Biochemist: The target is a B30.2/SPRY domain-containing protein from Otomorpha, and the binder is a nanobody, each numbered sequentially.

Target: MTSSATANVILDPNTGNPFLVLSSDGRSVRTETHSEFESKRNHHEYQKKYKHQYNGWTCVQATEGYNKGKHYWEVDVKGKNDWRIGVVKESAPREGFSKLNTATGYWTLRLQLGHLVALTEPVTKLNQAPPSKIGVHLDYEKGKLTFYDAENRKHIYTFEEEFRETVYPVFGTVETEKPLRII

Starting binder: EVQLVESGGGLVQPGGSLRLSCAASGRNPNVFDMGWYRQAPGKGRELVAGIDIEIEISGYADSVKGRFTISRDNAKNTLYLQMNSLRPEDTAVYYCAFGNEIFFGGSTGFIAYWGQGTLVTVSS

Computed backbone of the complex, before any changes:
Amino acid sequence: MTSSATANVILDPNTGNPFLVLSSDGRSVRTETHSEFESKRNHHEYQKKYKHQYNGWTCVQATEGYNKGKHYWEVDVKGKNDWRIGVVKESAPREGFSKLNTATGYWTLRLQLGHLVALTEPVTKLNQAPPSKIGVHLDYEKGKLTFYDAENRKHIYTFEEEFRETVYPVFGTVETEKPLRII
Amino acid sequence: EVQLVESGGGLVQPGGSLRLSCAASGRNPNVFDMGWYRQAPGKGRELVAGIDIEIEISGYADSVKGRFTISRDNAKNTLYLQMNSLRPEDTAVYYCAFGNEIFFGGSTGFIAYWGQGTLVTVSS
């Protein structure tokens, strides 16, 4: 119905933390299990390091970034107890365990164990029940990044920011069983 | 560069209480999430309770909810676990842990520092 307004967000495996397992279609991500980690341990030393690769936080960004226009995407997080979803600017840190909040160029919501927050500095606690599907709307020119509970058509949070560089959809998860999936 | 020292373990009867302490020293211990894990004989380490400093929440394993309380004293760099209504199945070595993802750290290597552990035995 409104698919012409929906961005085709594809995860960039070159940016993903090595502990992440991405689906072949680039739309699903989870963290590897202990068994998977053990079988891969000797292979990590042979992989190249890529620009913008996360090596601390288990995050990954999309291949396409935006520096203009309006973009909308949806993420299925049904059954998950932990995730991060939003955008990251081109120059933001990806290495180690740097803070991932508005002060460092991240505009993201986080869910952990039923607690939903916007990662502002200081953090903003949100009083909504955890959604099962997140809608994310970027209006680059107006400097608005808005999050919705897409199933219930309810507003969650809006970041207001003067964007000055390309921003990329970014996703984080620590769970091994329940993937995060871009619709 | 963080060192963690647990204390407060011991032998206690079922229904009793203990308070565990974890003294943290070294560089910037307050930048980490923090928690308690335990390991019963012949089993892996499991999360008991944790504090996530980014989103400012405390979380508990289902098996201890309502009985255990995690807290911290930032002035003393000390993490506590108040354990009430102890049961024989709570018998384990209890470890203080500091890391970046305290609730999910046991399977992915997110824990940066472990203490040496303190034994809690719950027995008649």
């Amino acid at each position: 119905m409104t698919s012409s307004a929906t961005a085709n967000v594809i995860l960039d495996p070159n940016t993903g933390n090595p502990f992440l397992v991405l689906s072949s279609d680039g739309r699903s991500v989870r963290t590897e299990t202990h068994s998977e980690f053990e079988s891969k341990r000797n292979h990590h030393e042979y992989q190249k390091k890529y620009k913008h690769q996360y090596n601390g936080w288990t995050c990954v960004q999309a291949t396409e970034g935006y520096n203009k226009g309006k973009h909308y995407w949806e993420v299925d997080v049904k059954g998950k107890n932990d995730w991060r979803i939003g955008v990251v600017k081109e120059s933001a840190p990806r290495e180690g365990f740097s803070k991932l909040n508005t002060a460092t160029g991240y505009w993201t919501l986080r869910l952990q164990l039923g607690h939903l927050v916007a990662l502002t500095e200081p953090v903003t606690k949100l009083n909504q029940a955890p959604p099962s599907k997140i809608g994310v709307h970027l209006d680059y020119e107006k400097g608005k990044l808005t999050f919705y509970d897409a199933e219930n058509r309810k507003h969650i949070y809006t970041f207001e920011e003067e964007f000055r560089e390309t921003v990329y959809p970014v996703f984080g998860t620590v769970e091994t069983e329940k993937p995060l999936r871009i619709i | 560069e963080v060192q963690l020292v647990e204390s407060g373990g011991g032998l206690v009867q079922p229904g009793g209480s203990l308070r565990l302490s974890c003294a943290a020293s070294g560089r910037n211990p307050n930048v980490f999430d923090m928690g308690w894990y335990r390991q019963a004989p012949g089993k892996g380490r499991e999360l008991v309770a944790g504090i996530d400093i980014e989103i400012e929440i405390s979380g508990y394993a289902d098996s201890v909810k309502g009985r255990f309380t995690i807290s911290r004293d930032n002035a003393k760099n000390t993490l506590y676990l108040q354990m009430n209504s102890l049961r024989p199945e709570d018998t384990a070595v209890y470890y203080c842990a500091f890391g970046n993802e305290i609730f999910f750290g046991g399977s992915t290597g997110f824990i940066a520092y472990w203490g040496q552990g303190t034994l809690v035995t719950v027995s008649s």

How does it sit?

Structural biologist: CDR2 lies against target Gln112, Leu113, His115 and Val117, while CDR3 reaches target Trp57, Phe97 and Val174. Binder Asp52, Glu54 and Glu101 form salt bridges with target Arg110, the latter two also with Arg84. All structures and binding effects here are computed predictions, not measurements.

Biochemist: Binder Asn100 rests on target Phe97. How does predicted affinity change with N100P?

Structural biologist: It rises, making this mutant the parent, the design we build on. Proline touches target Trp57 as well, and binder Val31 and Phe32 join that aromatic patch. Its nonpolar ring probably suits these neighbors and stiffens the loop.

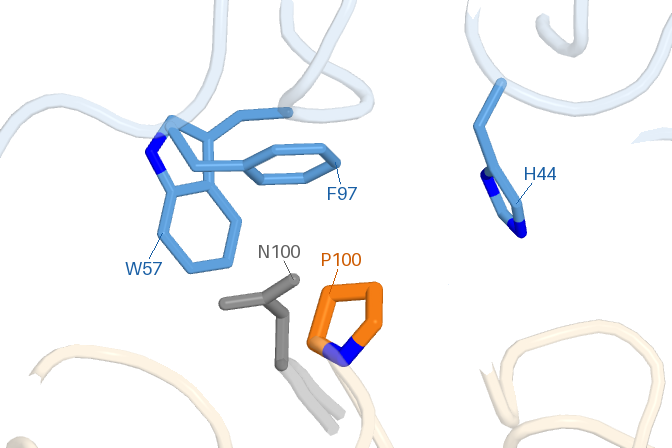
N100P beside target Trp57 and Phe97, with the old side chain gray, the new orange and target residues blue. The close-ups each come from a single predicted structure, whose polar contacts are dashed; the text goes by what most predictions agree on, which may be fewer bonds.

Biochemist: Phe104 contacts target Asn81, Asp82, Gln112 and Leu113. Does F104Y gain or lose predicted affinity?

Structural biologist: Neither, so the parent stays. Tyrosine also reaches target Val174 and Glu175, apparently to little benefit.

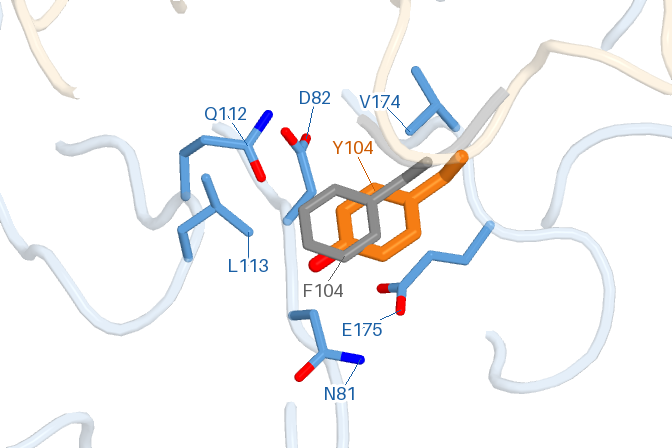
F104Y near target Asp82, Val174 and Glu175.

Biochemist: Ile55 sits against target Gln112 and Val117. Is modelled binding lower or higher after I55L?

Structural biologist: Much lower. Leucine adds target Arg110 and His115, so lost contacts aren't the explanation. Isoleucine's branching may fit this strand surface better.

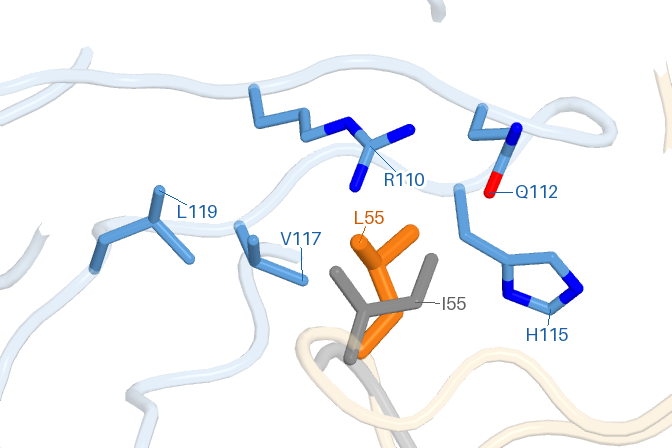
I55L near target Arg110, Gln112, His115 and Val117.

Biochemist: Besides Ile55, Val31 touches target Trp57, Phe97 and Lys99, Ile57 touches Leu113 and His115, and Gly59 grazes Leu113. Describe the effect of V31P/I55F/I57K/G59Y.

Structural biologist: Predicted affinity falls sharply. No reliable pose emerges, so I can't assign blame.

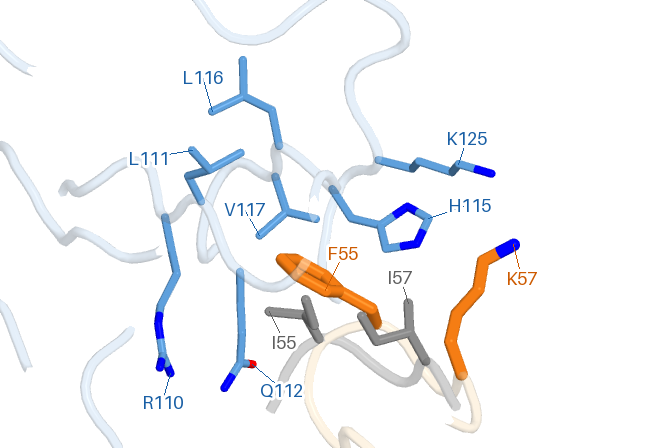
I55F and I57K near target Gln112, His115 and Val117.

Biochemist: Phe32 leans on target Phe97, and Ile57 on Leu113 and His115. Does F32L/I57F gain or lose?

Structural biologist: It loses predicted affinity. Both keep their partners, but the binder shifts and its Phe110 leaves target Thr58 and Val174. Either size change could be responsible.

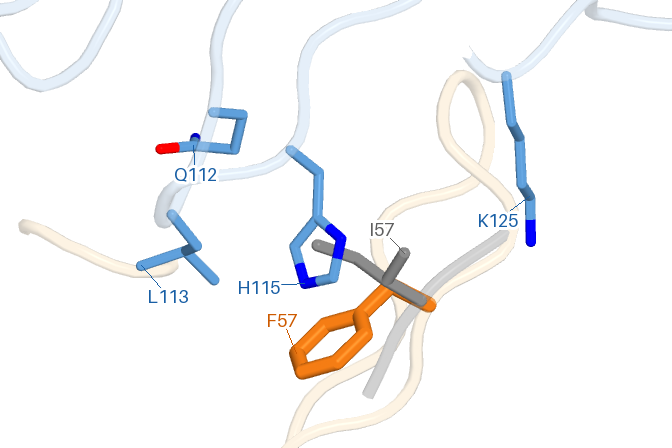
I57F beside target Leu113 and His115.

Biochemist: Asp52 pairs with target Arg110 and hydrogen-bonds to Gln112, while Phe104 lies by Asn81 and Leu113. Is binding lower or higher after D52N/F104Y?

Structural biologist: Higher in the model, and this becomes the parent. Asn52 gives up the salt bridge but keeps the hydrogen bond. In a shifted pose, binder Asn30 meets target Phe97, Phe32 meets Trp57, and Asp33 bonds to Gln112. F104Y alone was neutral, which points to D52N or the pairing.

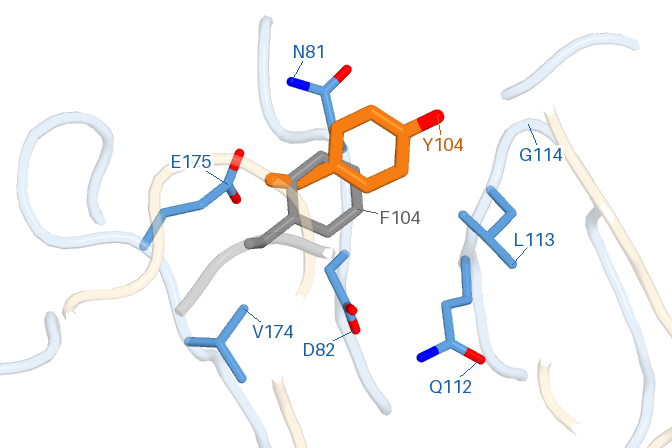
F104Y near target Asn81 and Leu113.

Biochemist: Glu56 makes a backbone hydrogen bond to target Lys125, and Gly109 has no steady partner. What follows from E56V/G109R?

Structural biologist: Predicted affinity falls. Arginine bonds to target Glu32's backbone, but valine only brushes Lys125. The pose moves and binder Asn30, Phe32 and Asp33 lose their new contacts, which may explain it.

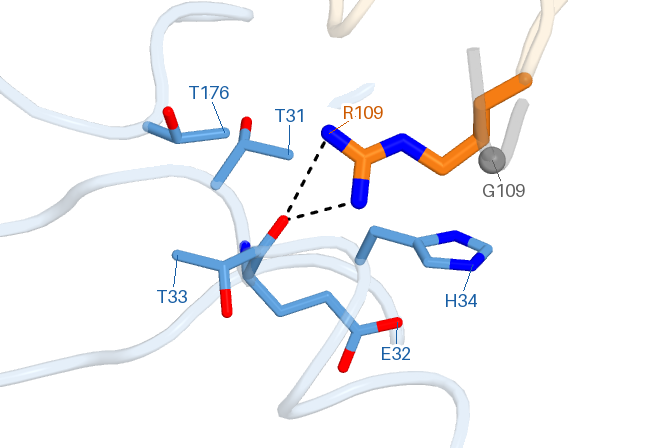
G109R near target Glu32 and His34.

Biochemist: Gly50 just skims target Leu113. Does G50Y gain or lose predicted affinity?

Structural biologist: It loses. Tyrosine packs against Leu113, yet the same three CDR1 contacts disappear. The bulk probably disturbs how the binder sits.

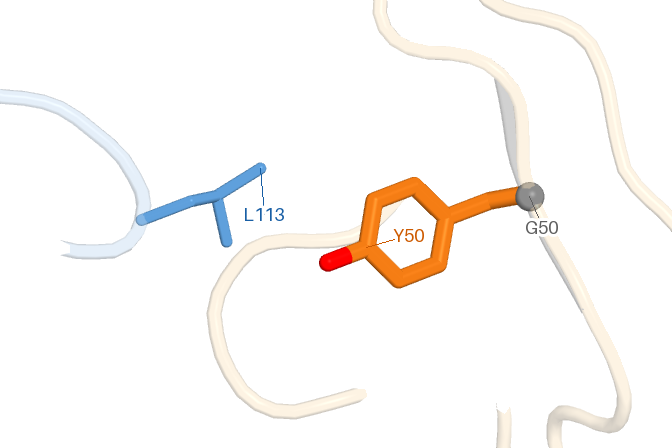
G50Y beside target Leu113.

Biochemist: Asn52 bonds to target Gln112, Phe103 touches Gln112 and Leu113, Tyr104 touches Asn81 and Leu113, and Gly109 is free. Is binding lower or higher after N52H/F103L/Y104R/G109Y?

Structural biologist: Far lower, by prediction. Arg104 pairs with target Glu175 and Tyr109 reaches Phe19, but the pose shifts and those CDR1 contacts go again. No single mutation can be blamed.

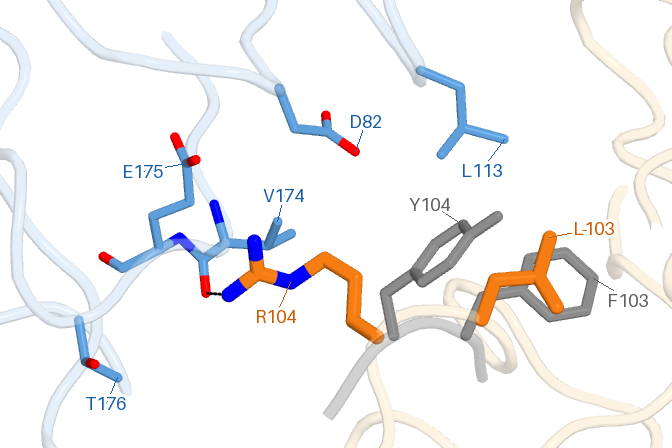
Y104R and F103L near target Leu113, Val174 and Glu175.

Biochemist: Describe the effect of G109T alone, at that partnerless glycine.

Structural biologist: Predicted affinity falls steeply. Threonine touches target Phe19, with another shift and the same CDR1 losses. Every mutant replacing this glycine has fared worse, so the loop may need its backbone freedom.

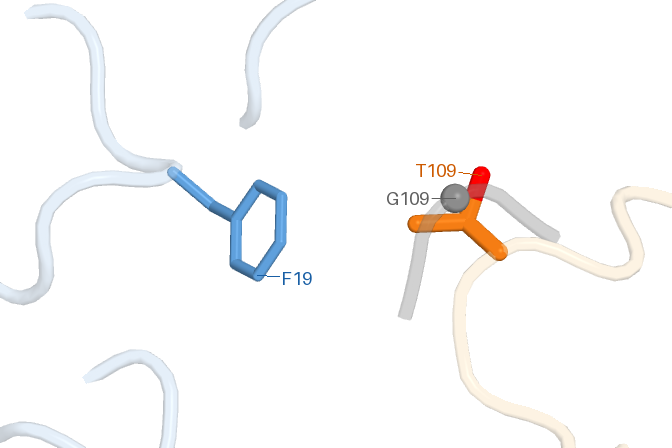
G109T beside target Phe19.

Biochemist: Tyr104 rests on target Asn81 and Leu113. Does Y104M gain or lose?

Structural biologist: Neither; predicted affinity is unchanged, and we keep the parent. Methionine settles on target Val174 instead, suggesting a ring isn't essential.

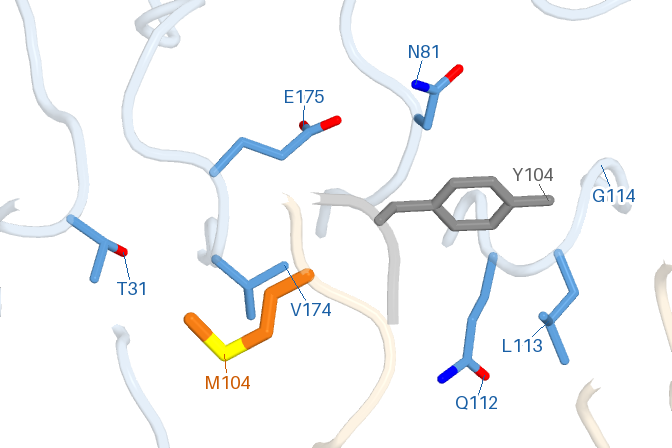
Y104M near target Asn81, Leu113 and Val174.

Biochemist: Ser107 grazes target Glu32 and His34. Changing it along with that tyrosine, is modelled binding lower or higher after Y104V/S107M?

Structural biologist: Essentially the same, so neither is kept. Valine contacts target Val174, and methionine hardly engages His34. Both positions seem tolerant.

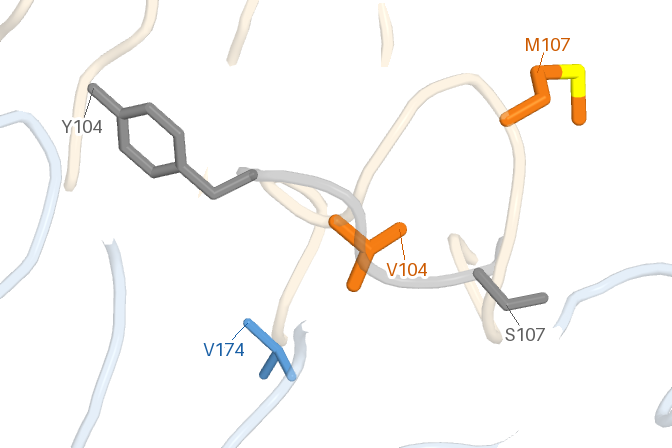
Y104V and S107M, with target Val174.

Biochemist: Ile51 only brushes target Leu113. What does I51S/Y104I do, again replacing the tyrosine on Asn81 and Leu113?

Structural biologist: Predicted affinity falls. Ser51 still brushes Leu113, and Ile104 scarcely reaches target Val174. Given the tolerance at 104, I suspect serine weakens the binder's own packing, but it isn't isolated.

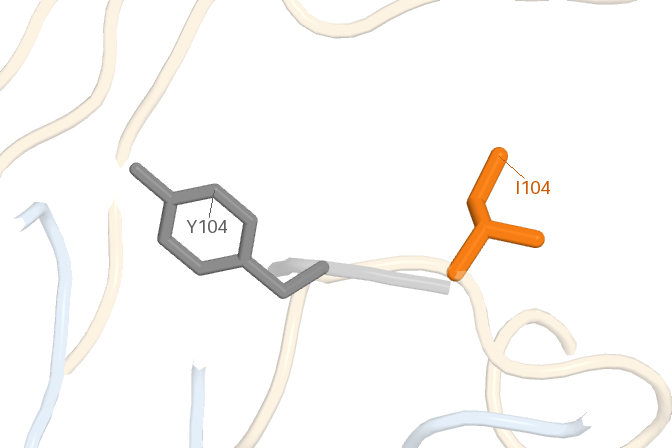
Y104I, with no target residue close enough to draw.

Biochemist: Asn52 bonds to target Gln112, Ser58's backbone bonds to His115, Gly59 grazes Leu113, and Pro100 touches Phe97. Does N52I/S58K/G59D/P100S gain or lose?

Structural biologist: It loses a great deal of predicted affinity. Both hydrogen bonds vanish and the pose shifts. Those losses, or removing proline's rigidity, could each contribute.

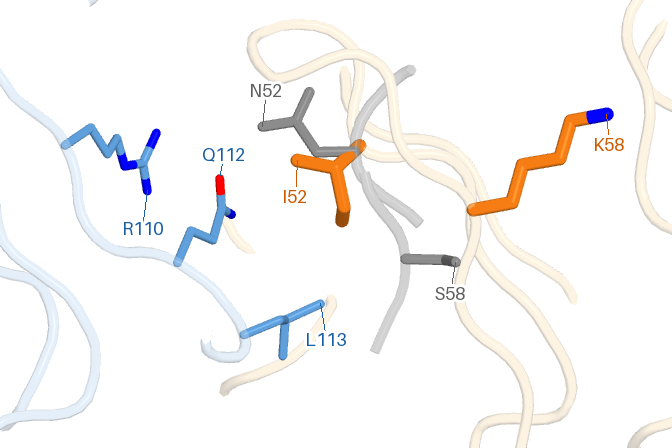
N52I and S58K near target Arg110, Gln112 and Leu113.

Biochemist: Asp33 bonds to target Gln112, Glu54 touches Lys99, Phe103 lies on Gln112 and Leu113, and Thr108 has no stable contact. Is binding lower or higher after D33V/E54D/F103D/T108V?

Structural biologist: Higher in the model, giving a new parent. Val108 nestles among target Phe19, Glu32, His34 and Phe37, and Asp54 forms a salt bridge with Lys99. Val33 and Asp103 make little or no contact. Nonpolar packing and charge pairing plausibly outweigh those losses, though no mutation is isolated.

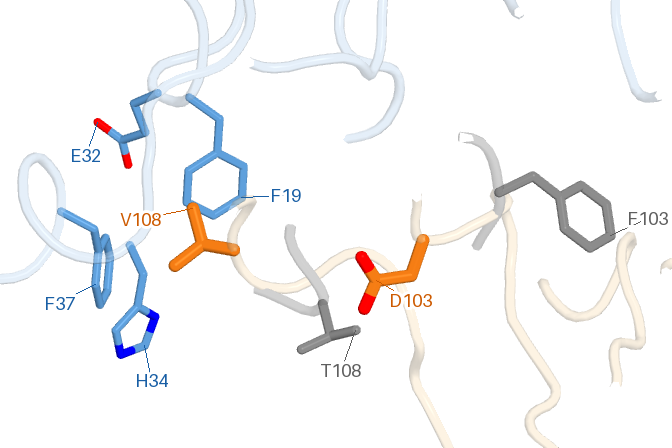
T108V and F103D, with target Phe19, Glu32, His34 and Phe37.

Biochemist: Phe32 now touches target Trp57 and Phe97. Describe the effect of F32Y.

Structural biologist: Predicted affinity holds steady, and the parent stands. Tyrosine keeps both contacts and bonds to Phe97's backbone, perhaps merely replacing a bond to water.

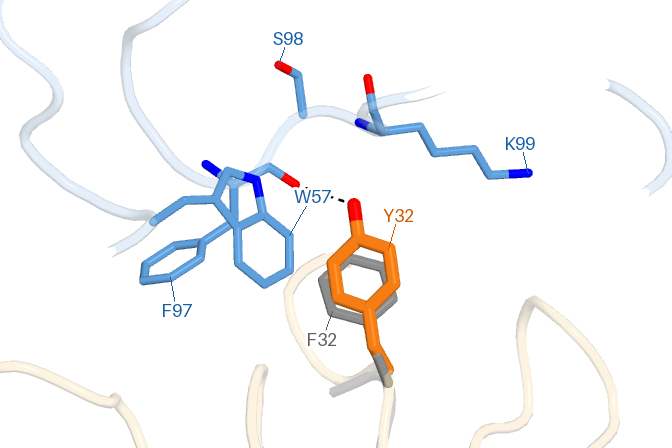
F32Y beside target Trp57 and Phe97.

Biochemist: Asn30 also lies on target Phe97. Does N30D gain or lose predicted affinity?

Structural biologist: Neither, so asparagine stays. The similarly shaped aspartate keeps that contact, and its charge apparently matters little.

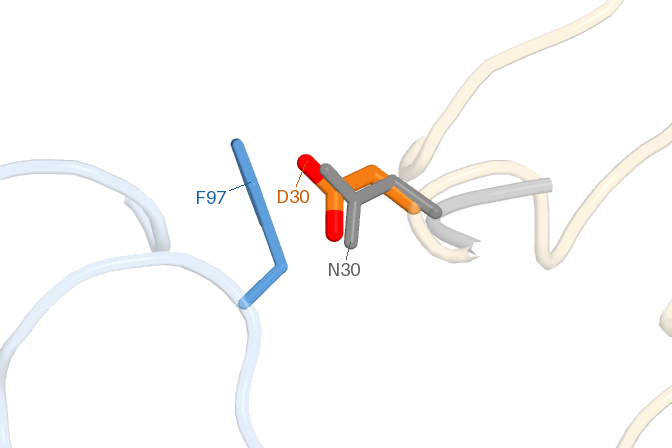
N30D beside target Phe97.

Biochemist: Asn30 and Phe32 cover that aromatic patch, Gly50 skims target Leu113, and Phe110 contacts Thr58 and Val174. Is modelled binding lower or higher after N30E/F32V/G50Y/F110K?

Structural biologist: Lower. Lys110 moves to target His34 and Phe37 and pairs with Glu38, while Val32 loses contact. Removing two aromatic rings may hurt, and G50Y was already unfavorable alone.

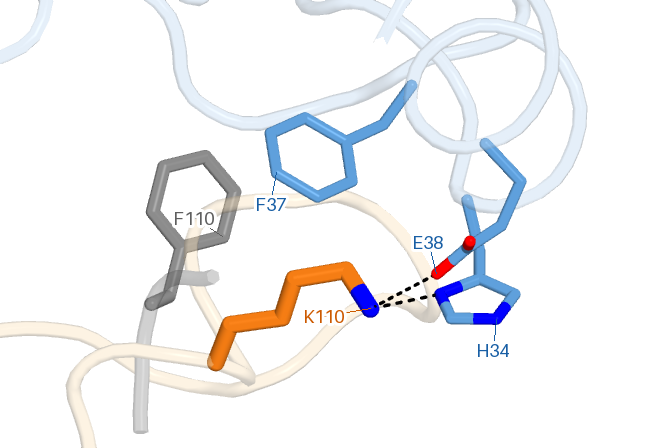
F110K near target His34, Phe37 and Glu38.

Biochemist: Which design is best overall?

Structural biologist: The one carrying D33V/D52N/E54D/N100P/F103D/F104Y/T108V, with a confidently modelled interface and far better predicted binding than the start.

Final binder: EVQLVESGGGLVQPGGSLRLSCAASGRNPNVFVMGWYRQAPGKGRELVAGINIDIEISGYADSVKGRFTISRDNAKNTLYLQMNSLRPEDTAVYYCAFGPEIDYGGSVGFIAYWGQGTLVTVSS

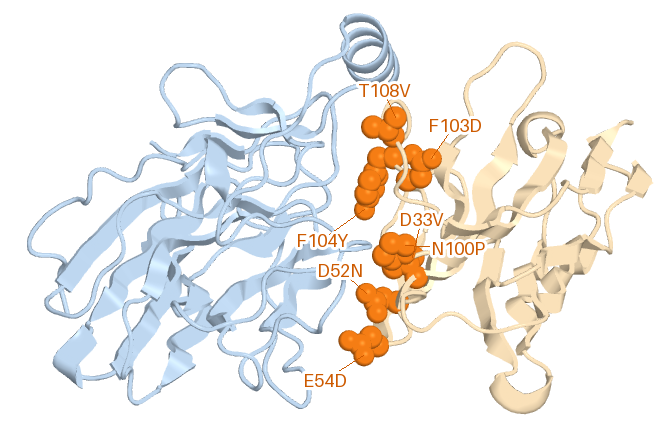
The final complex, target pale blue and binder pale orange, with side chains changed from the start as orange spheres.

Biochemist: So what does this target want?

Structural biologist: The predictions favor rings on target Trp57 and Phe97: proline at binder position 100, and phenylalanine or tyrosine at 32. The best design also puts nonpolar Val108 against target Phe19 and Phe37, Phe110 against Val174, and Ile57 against Leu113 and His115.

Its polar links are binder Asn52 to target Gln112, Asp54 to Lys99, and the never-mutated Glu101 to Arg84 and Arg110, plus backbone bonds from binder positions 56, 58 and 106. Position 104 accepts several uncharged side chains.

The predictions argue against replacing binder Gly109, adding bulk at Gly50, or swapping Ile55 for leucine. Each adds local contacts yet lowers expected affinity, so judge a mutation by the whole interface.